# Minibinder substitutions against a Leptospira DUF1795 protein

The target is a DUF1795 domain-containing protein from Leptospira, or possibly one domain of it.

Target sequence: MIRKILITYVIFNILCIFDLYSQENTELPAPPDGYQWLSLKEIKGFILKPKNYFFKTEVKDQTTAYFVTKEDIGKIGKFKTGLSVNVVRGLKNKKAIDLVASYYESYKLKQNLLSSDRITMDVFDGIRIRFVDTNEAENEKVRQEILFLANTKTNTFYIISFEYPEKDASASAKVGPTILNNLSLETEI

The site spans several strands, with adjoining helices and loops, and mixes hydrophobic, polar and charged side chains. The binder is a helical miniprotein of 67 residues.

Starting binder: MSESEEDEELRRIIADVLYLRNGRRPRPYSDKQKVEYLRMMLAAFGIDASGMTDEDLLRLWNEFTSR

The predicted pose of the binder on its target:
């Protein structure tokens, strides 16, 4: 019993030292098996990625998008399974929290809505929405989870979505929660 | 005039989000879904689209996602 606790403590400290050497943020825990930490450099954040998934950053005007996807969108241009983090900075004429409220009002009228939940964490305030869309061309159901978050300190707005075909749920359903529950966003961004 | 400038900025942000987030889907949304999502986004950003037809919105979607 005590020997197992000491070994776990030593392993954890070794991993923290290696993280310090290889990363800007020294507070990250060891990643779950099969995952690795990635830096969201433009927003000073961190995200988990399955080792066999692909990562891409795209920037357009006021919006930075990060993709963690089963498909390589750099080669294919599209993905079926994956997560995006869309960050809108520099809102001049709209409060991010008002966008959150407006999105909630729009989505609660959606017929295929499964659930909605409030999220409040530090300076972040938002909603989590789950629903199922149908790709009518393929008659294929796509499970979606979207977080609309406001940083109430900086007025930064986030749209974070995870999606996968429902037929792939056994392989894909746990990936979204693993990434989303460990997403690290900087409060000053 | 500030409302016109605000509307233009908000439309640009919507276009960026649609291009970056929704343009990467493996298969296109149906026309019905595009209209639904775009009306939801425009409403969320406070842009009045009540005078736009579904055909108007489909044209706008194509403009936003074809960049």
């Amino acid at each position: 019993m005590i020997r197992k606790i000491l070994i776990t403590y030593v392993i954890f400290n070794i991993l923290c030292i290696f993280d310090l050497y290889s990363q800007e943020n020294t507070e990250l825990p060891a990643p779950p098996d099969g995952y690795q930490w990635l830096s969201l450099k433009e927003i000073k954040g961190f995200i988990l990625k399955p080792k066999n998934y692909f990562f891409k950053t795209e920037v357009k005007d006021q919006t930075t998008a990060y993709f963690v996807t089963k498909e390589d969108i750099g080669k294919i241009g599209k993905f079926k399974t994956g997560l995006s983090v869309n960050v809108v900075r520099g809102l001049k004429n709209k409060k991010a929290i008002d966008l959150v409220a407006s999105y909630y009002e729009s989505y609660k009228l959606k017929q295929n809505l499964l659930s909605s939940d409030r999220i409040t964490m530090d300076v972040f305030d938002g909603i989590r929405i789950r629903f199922v869309d149908t790709n009518e061309a393929e008659n294929e159901k796509v499970r979606q989870e979207i977080l609309f978050l406001a940083n109430t300190k900086t007025n930064t707005f986030y749209i974070i979505s995870f999606e996968y075909p429902e037929k792939d749920a056994s392989a894909s359903a746990k990936v979204g929660p693993t990434i989303l529950n460990n997403l690290s966003l900087e409060t000053e961004i | 005039m500030s409302e016109s400038e605000e509307d233009e900025e908000l439309r640009r942000i919507i276009a960026d989000v649609l291009y970056l987030r929704n343009g990467r889907r493996p298969r296109p949304y149906s026309d019905k879904q595009k209209v639904e999502y775009l009306r939801m986004m425009l409403a969320a950003f406070g842009i009045d689209a009540s005078g736009m037809t579904d055909e108007d919105l489909l044209r706008l979607w194509n403009e936003f996602t074809s960049r």

Nothing here is measured in a laboratory: every structure and every verdict comes from computer prediction. Each variant is compared with the template, the best design up to that point. Substitutions always refer to the binder.

## E6Q/L20N

Problem: In the binder's first helix, Glu6 touches target Asn93, and Leu20 rests against target Glu58, Lys60, Thr63 and Ala65. Would dropping E6Q/L20N from the panel mean missing a better binder?

Solution: No, predicted binding declines, and no reliable pose emerges. Asparagine may be too polar to replace leucine's packing, though either substitution could be responsible.

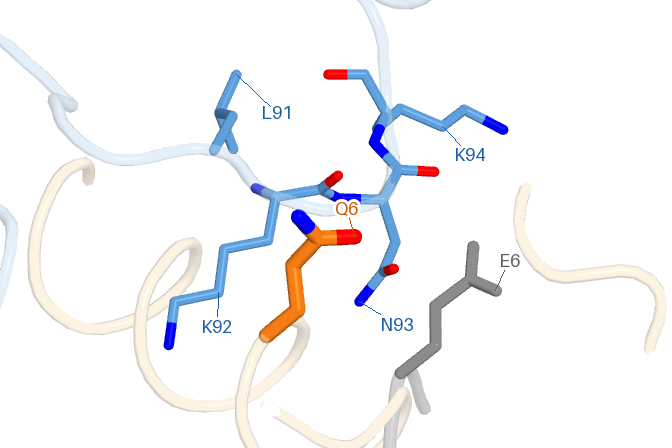
E6Q overlaid on the earlier pose near target Lys92 and Asn93, with the old side chain gray, the new one orange and target residues blue. Here and below, any dashes link polar atoms that lie close in one sampled model; the text goes by what most predictions agree on, which may be fewer bonds.

## M40Y/M41L

Problem: In the second helix, Met40 lies against target Ser106 and Tyr107, and Met41 against target Tyr103. Could you check whether M40Y/M41L is a better binder than the template?

Solution: It is predicted to be poorer, and its placement is uncertain. A bulky ring or a branched leucine may fit this target helix less readily than flexible methionine.

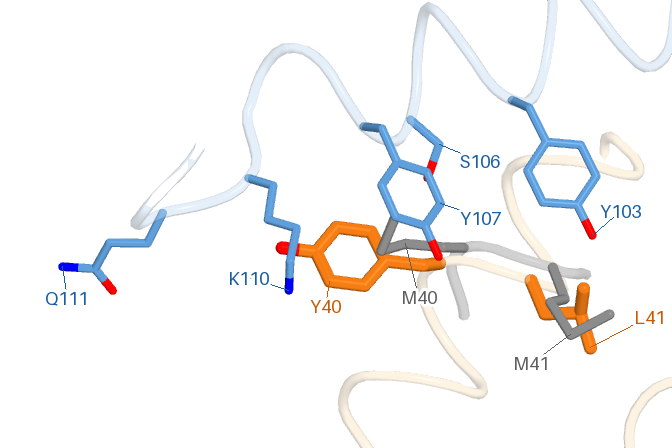
M40Y/M41L beside target Tyr103, Ser106 and Tyr107.

## E9P

Problem: Glu9, in the first helix, hydrogen-bonds to target Gln62 and Asn93 and touches target Lys92. Evaluate the effect of E9P on affinity.

Solution: Predicted affinity shows no discernible change. Pro9 only grazes target Gln62, so the glutamate's hydrogen bonds appear dispensable.

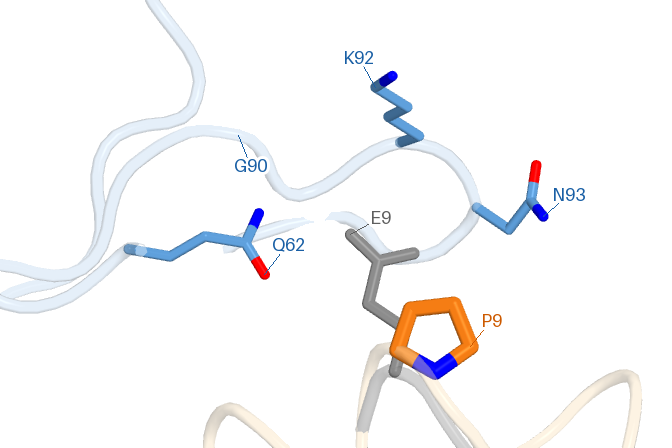
E9P near target Gln62, Lys92 and Asn93.

## R12Y/V17N

Problem: Along the first helix, Arg12 contacts target Asp61 and Val17 contacts target Ile159. True or false: R12Y/V17N would favor binding.

Solution: False; it is predicted to disfavor binding and yields no dependable pose. Losing a positive charge near aspartate could hurt, as could placing an amide against isoleucine.

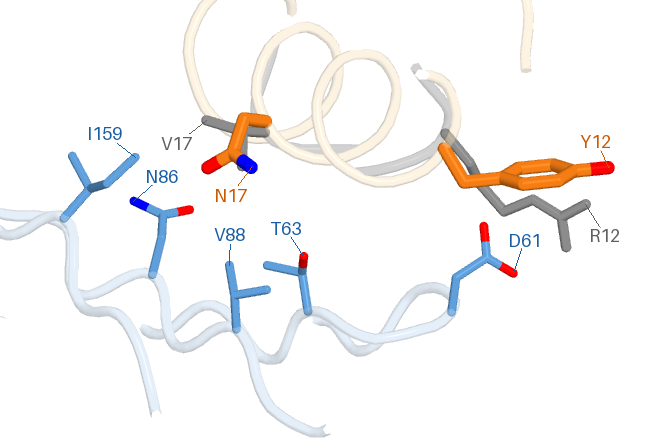
R12Y/V17N with target Asp61, Val88 and Ile159.

## E6L/F45K

Problem: Glu6 touches target Asn93, while Phe45, in the second helix, nestles against target Leu99 and Tyr103. Summarise the binding consequence of E6L/F45K.

Solution: Predicted binding is reduced, with no trustworthy pose. A charged lysine on a hydrophobic patch is a plausible cause, but it is not tested alone.

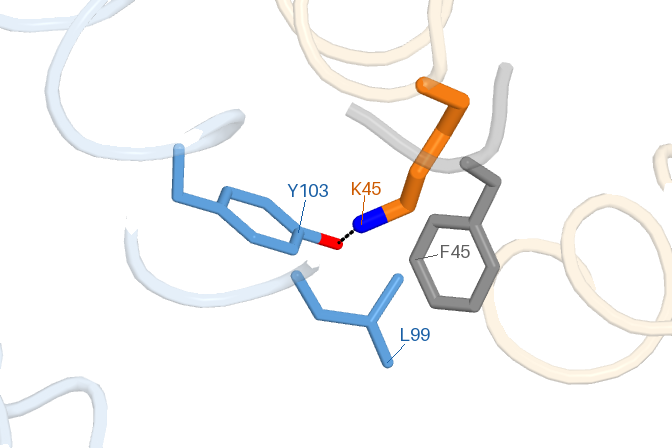
F45K beside target Leu99 and Tyr103.

## I13V

Problem: Ile13, in the first helix, packs against target Gln62 and Val88. Would I13V hurt the binder's grip?

Solution: No, predicted binding holds steady. Valine reaches both partners, suggesting that isoleucine's extra carbon adds little. The starting design remains the template.

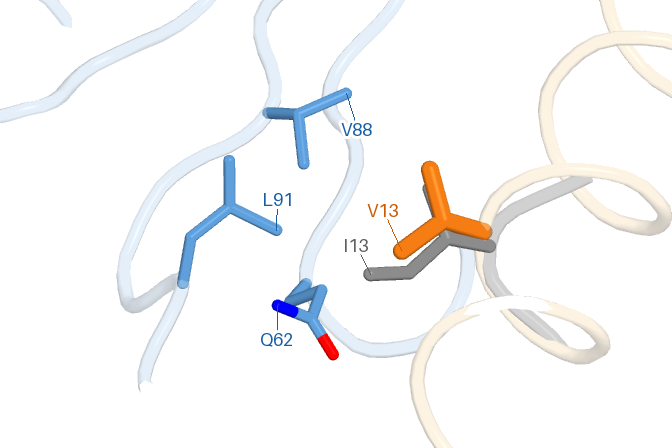
I13V near target Gln62, Val88 and Leu91.

## M40I/R67N

Problem: Met40 rests on target Ser106 and Tyr107. The C-terminal Arg67 forms a salt bridge with target Asp61 but sits near the similarly charged target Lys60. Would skipping M40I/R67N mean missing a better binder?

Solution: Yes, predicted binding is far better, and this becomes the template. Ile40 keeps both partners, reaches target Lys110 and makes a backbone hydrogen bond to target Ser106. Asn67 has no lasting contact, while binder Asp16 gains a salt bridge to target Lys60. Snugger packing, relief of repulsion or both may explain the gain.

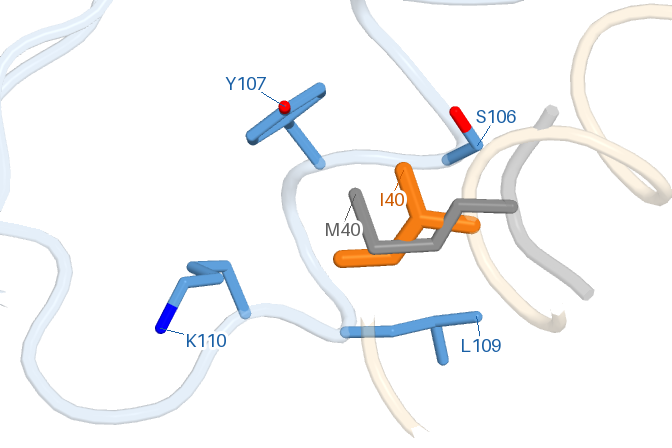
M40I against target Ser106, Tyr107 and Lys110.

## R12K/Y37F

Problem: Arg12 contacts target Asp61. Tyr37, in the second helix, packs against target Lys110, Phe131 and Asp133 and hydrogen-bonds to that aspartate. Does R12K/Y37F improve on the template?

Solution: No, it is predicted to be far poorer, with no convincing pose. Phenylalanine lacks the hydroxyl that bonds to target Asp133, a likely cost, though Lys12 may contribute.

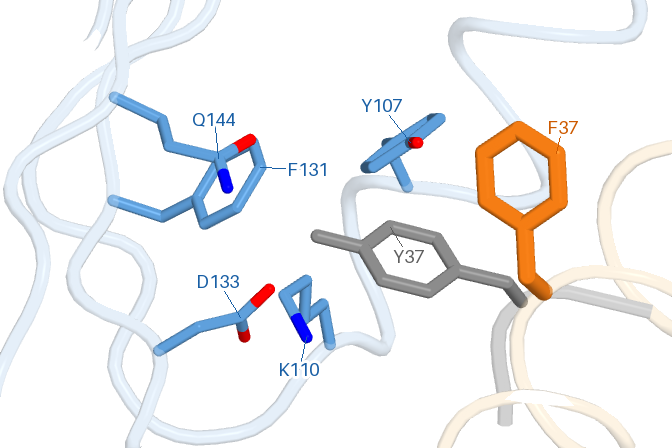
Y37F among target Lys110, Phe131 and Asp133.

## P28L

Problem: Pro28, in the loop between the first two helices, makes a backbone hydrogen bond to target Asn135. How does P28L affect affinity?

Solution: Predicted affinity falls sharply. Leu28 merely brushes target Asp133, and the salt bridge from binder Asp16 to target Lys60 disappears. Proline's rigid ring probably holds the loop in a shape that suits the site.

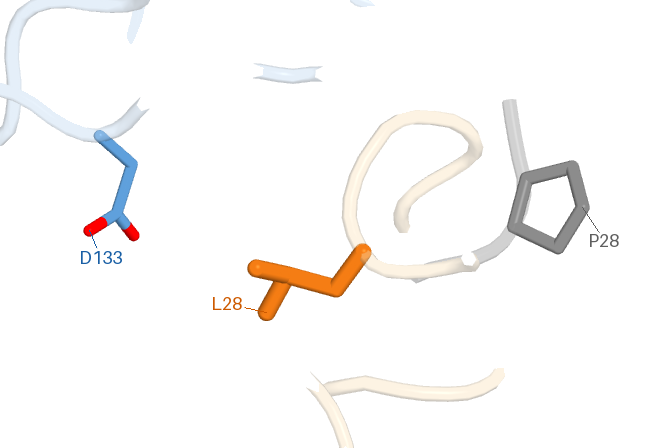
P28L near target Asp133, with the old binder overlaid on the new pose.

## L10H/Y37R

Problem: Leu10, in the first helix, touches target Lys94, and Tyr37 engages target Lys110, Phe131 and Asp133. True or false: L10H/Y37R would favor binding.

Solution: False; it is predicted to disfavor binding strongly. His10 only skims target Asn93 and Lys94, and Arg37 scarcely reaches target Gln144. Both replacements of Tyr37 fare badly, hinting that ring and hydroxyl matter together, although each comes with another substitution.

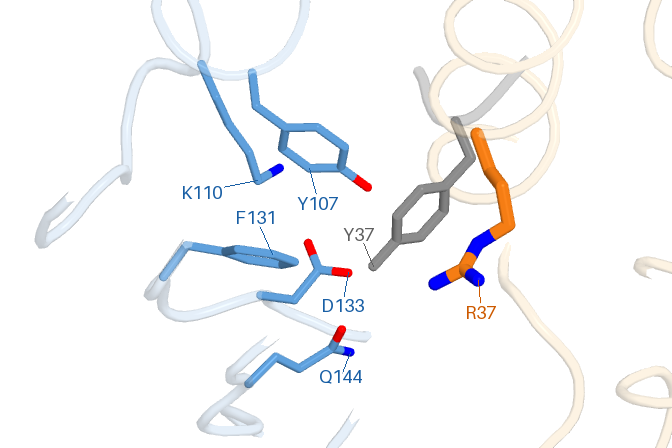
Y37R with target Lys110, Phe131, Asp133 and Gln144.

## T65L

Problem: Thr65, in the third helix, makes no persistent contact with the target. Summarise the binding consequence of T65L.

Solution: Predicted binding is enhanced, and T65L joins the template. Leu65 also stays clear of the target, so contacts do not explain the gain. Leucine favors helices more than threonine does and might steady the fold.

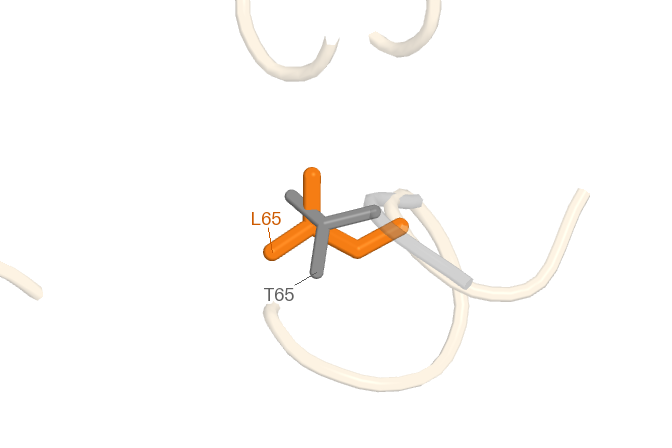
T65L, with no target residue close enough to be drawn.

## R25Q/S30L

Problem: In the loop, Arg25 forms a salt bridge with target Glu163 and a backbone hydrogen bond to target Lys78. Ser30 lightly touches target Asn135. Would R25Q/S30L weaken the binder's grip?

Solution: Yes, the predicted grip is much weaker. Gln25 hydrogen-bonds to target Glu163 but cannot pair charges with it, and Leu30 lies against the acidic target Glu136. Either exchange could be costly.

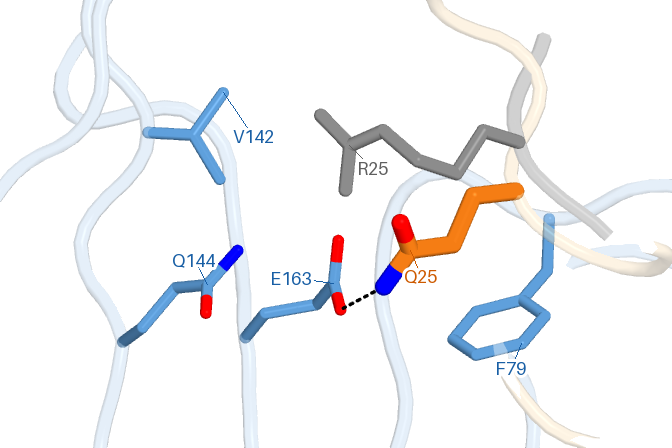
R25Q near target Phe79, Gln144 and Glu163.

## E6K/I40R

Problem: Glu6 touches target Asn93, and Ile40 sits against target Ser106, Tyr107 and Lys110. If I drop E6K/I40R, do I miss a better binder?

Solution: No, predicted binding declines steeply. Lys6 still touches target Asn93. Arg40 gives up target Tyr107 and brings positive charge close to target Lys110, making repulsion and lost packing the likelier causes.

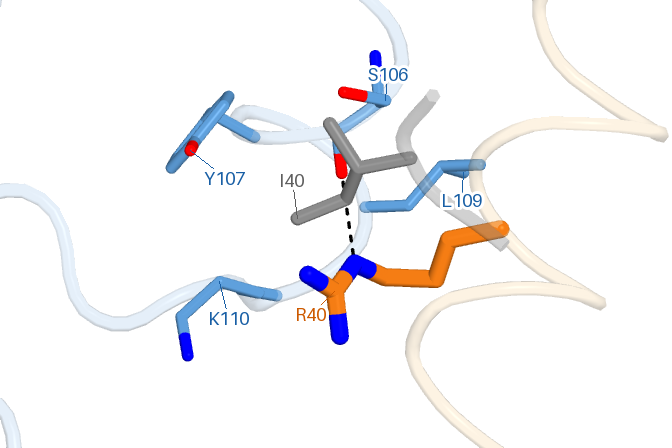
I40R beside target Ser106, Tyr107, Leu109 and Lys110.

## E6L/P26Q

Problem: Glu6 contacts target Asn93, while Pro26, in the loop, leans on target Lys80. Could you tell me whether E6L/P26Q binds better than the template?

Solution: It is predicted to be the poorer binder. Leu6 has no stable contact. Gln26 keeps target Lys80 and adds a backbone-to-backbone hydrogen bond with target Phe79, but binder Gln33 loses its bond to target Asp133. The lost contacts may outweigh the new one.

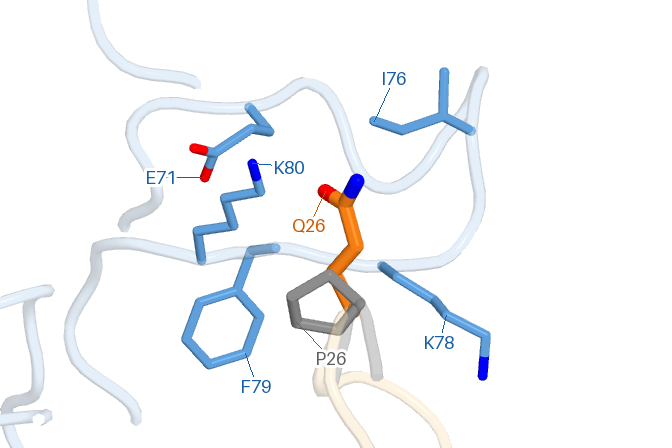
P26Q alongside target Lys78, Phe79 and Lys80.

## P26G/R27H

Problem: Pro26 leans on target Lys80, and its loop neighbour Arg27 forms salt bridges with target Glu138 and Glu140. Evaluate the effect of P26G/R27H on affinity.

Solution: Predicted affinity increases, and both substitutions enter the template. Gly26 bonds to the backbone of target Phe79. His27 hydrogen-bonds to the backbone of target Lys80 and packs against that residue and target Val142 and Pro165. Gln26 makes the same backbone bond in a poorer variant, so histidine's fit or glycine's flexibility may be what counts.

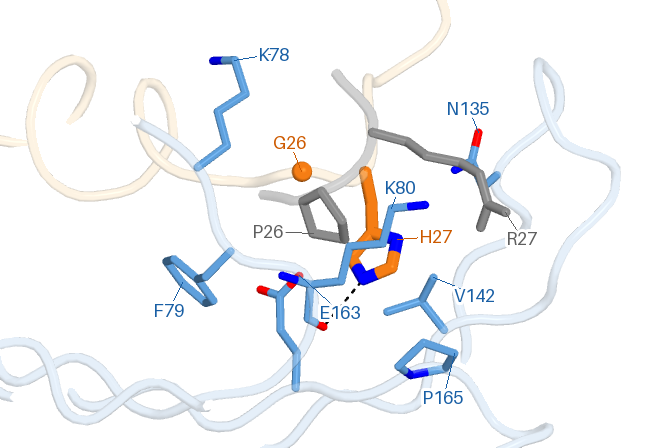
P26G/R27H near target Phe79, Lys80, Val142 and Pro165, with the old binder overlaid on the new pose.

## G23R/Q33K

Problem: Gly23, in the loop, makes a backbone hydrogen bond to target Lys78. Gln33, in the second helix, bonds to the backbone of target Thr134. True or false: G23R/Q33K would favor binding.

Solution: True, according to the prediction, and this becomes the template. Arg23 keeps the backbone bond and adds a salt bridge to target Glu58, while Lys33 forms one with target Asp133. Matching these acids plausibly helps, though the two contributions cannot be separated.

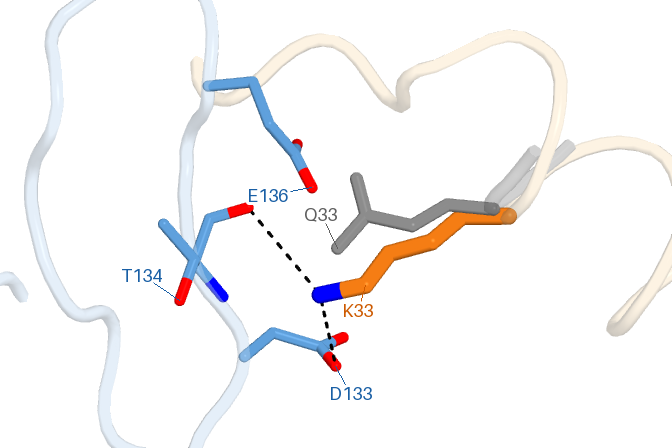
Q33K near target Asp133, Thr134 and Glu136.

## V17I/R21Y

Problem: In the first helix, Val17 now only grazes target Thr63, Val88 and Ile159. Arg21 packs against target Asn86 and Ile159 and hydrogen-bonds to target Ser161. Summarise the binding consequence of V17I/R21Y.

Solution: Predicted binding is essentially unaltered, so the template stays. Ile17 packs against target Ile159, and Tyr21 hydrogen-bonds to target Gln144, Ser161 and Glu163. Losses elsewhere, including the salt bridge from binder Arg12 to target Asp61, may offset these gains.

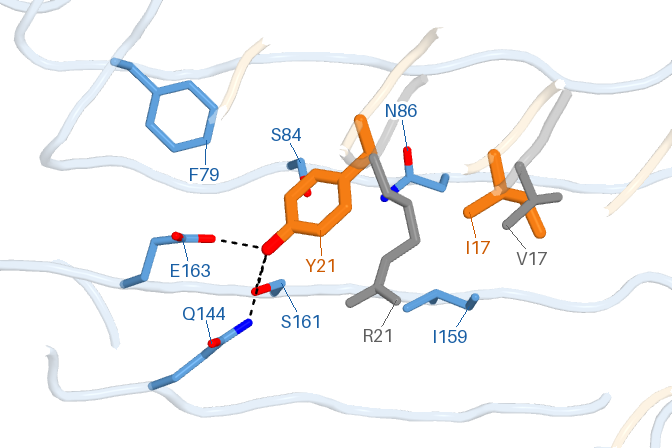
V17I/R21Y with target Gln144, Ile159, Ser161 and Glu163.

## I13V on the current template

Problem: Ile13 now packs against target Gln62. Would I13V hurt the binder's grip in this setting?

Solution: No, binding is expected to hold steady, and the template is kept. Val13 touches target Gln62 and Val88, again suggesting that either branched side chain serves.

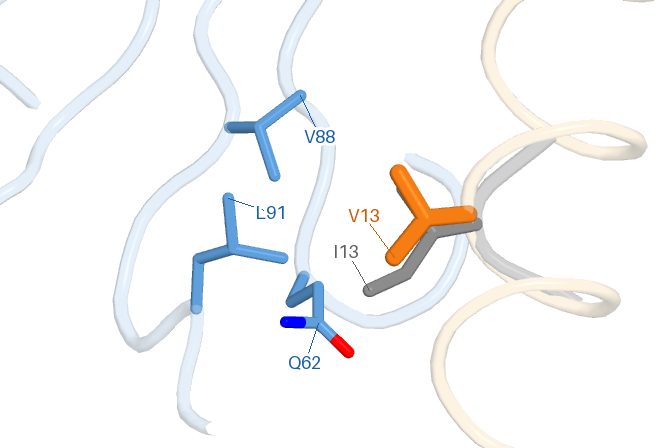
I13V beside target Gln62, Val88 and Leu91.

## What this target wants from a binder

The best design carries G23R/P26G/R27H/Q33K/M40I/T65L/R67N. It is predicted to bind far better than the start, with a confidently modelled interface.

Final binder: MSESEEDEELRRIIADVLYLRNRRRGHPYSDKKKVEYLRIMLAAFGIDASGMTDEDLLRLWNEFLSN

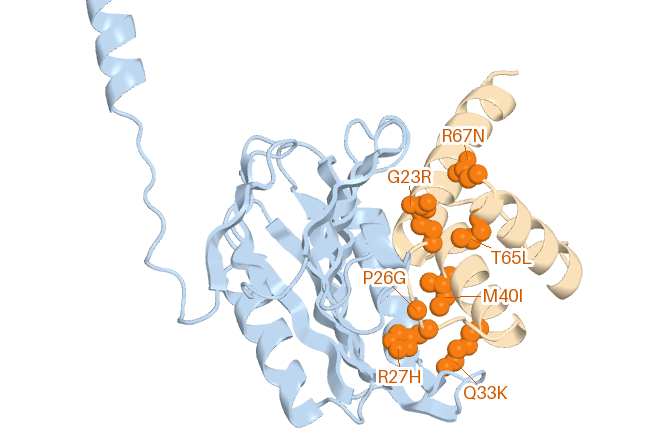
The final complex, with the target pale blue, the binder pale orange and side chains that differ from the start as orange spheres.

The predictions favor positive side chains facing the target's acids: binder Arg23 and Arg24 at target Glu58, Arg25 at target Glu163, Lys33 at target Asp133 and Arg12 at target Asp61. Binder Arg24 is never varied, so its role rests on contacts alone. In the loop, they favor Gly26 with His27 along target Phe79 and Lys80, and a retained Pro28.

They also favor hydrophobic packing, with binder Leu20 on the target's strands, Ile40 against target Tyr103, Ser106 and Tyr107, and Phe45 on target Leu99. Binder Tyr37 supplies both a ring and a hydroxyl for target Lys110 and Asp133. Binder position 13 accepts isoleucine or valine, position 9 tolerates proline, and leucine is preferred to threonine at 65, away from the interface.

The changes to avoid are leucine at binder position 28, replacement of Tyr37, loss of the charge at 25, arginine at 40, and small polar or charged side chains at 17, 20 and 45. Only the first is tested alone, so the others remain inferences from paired substitutions.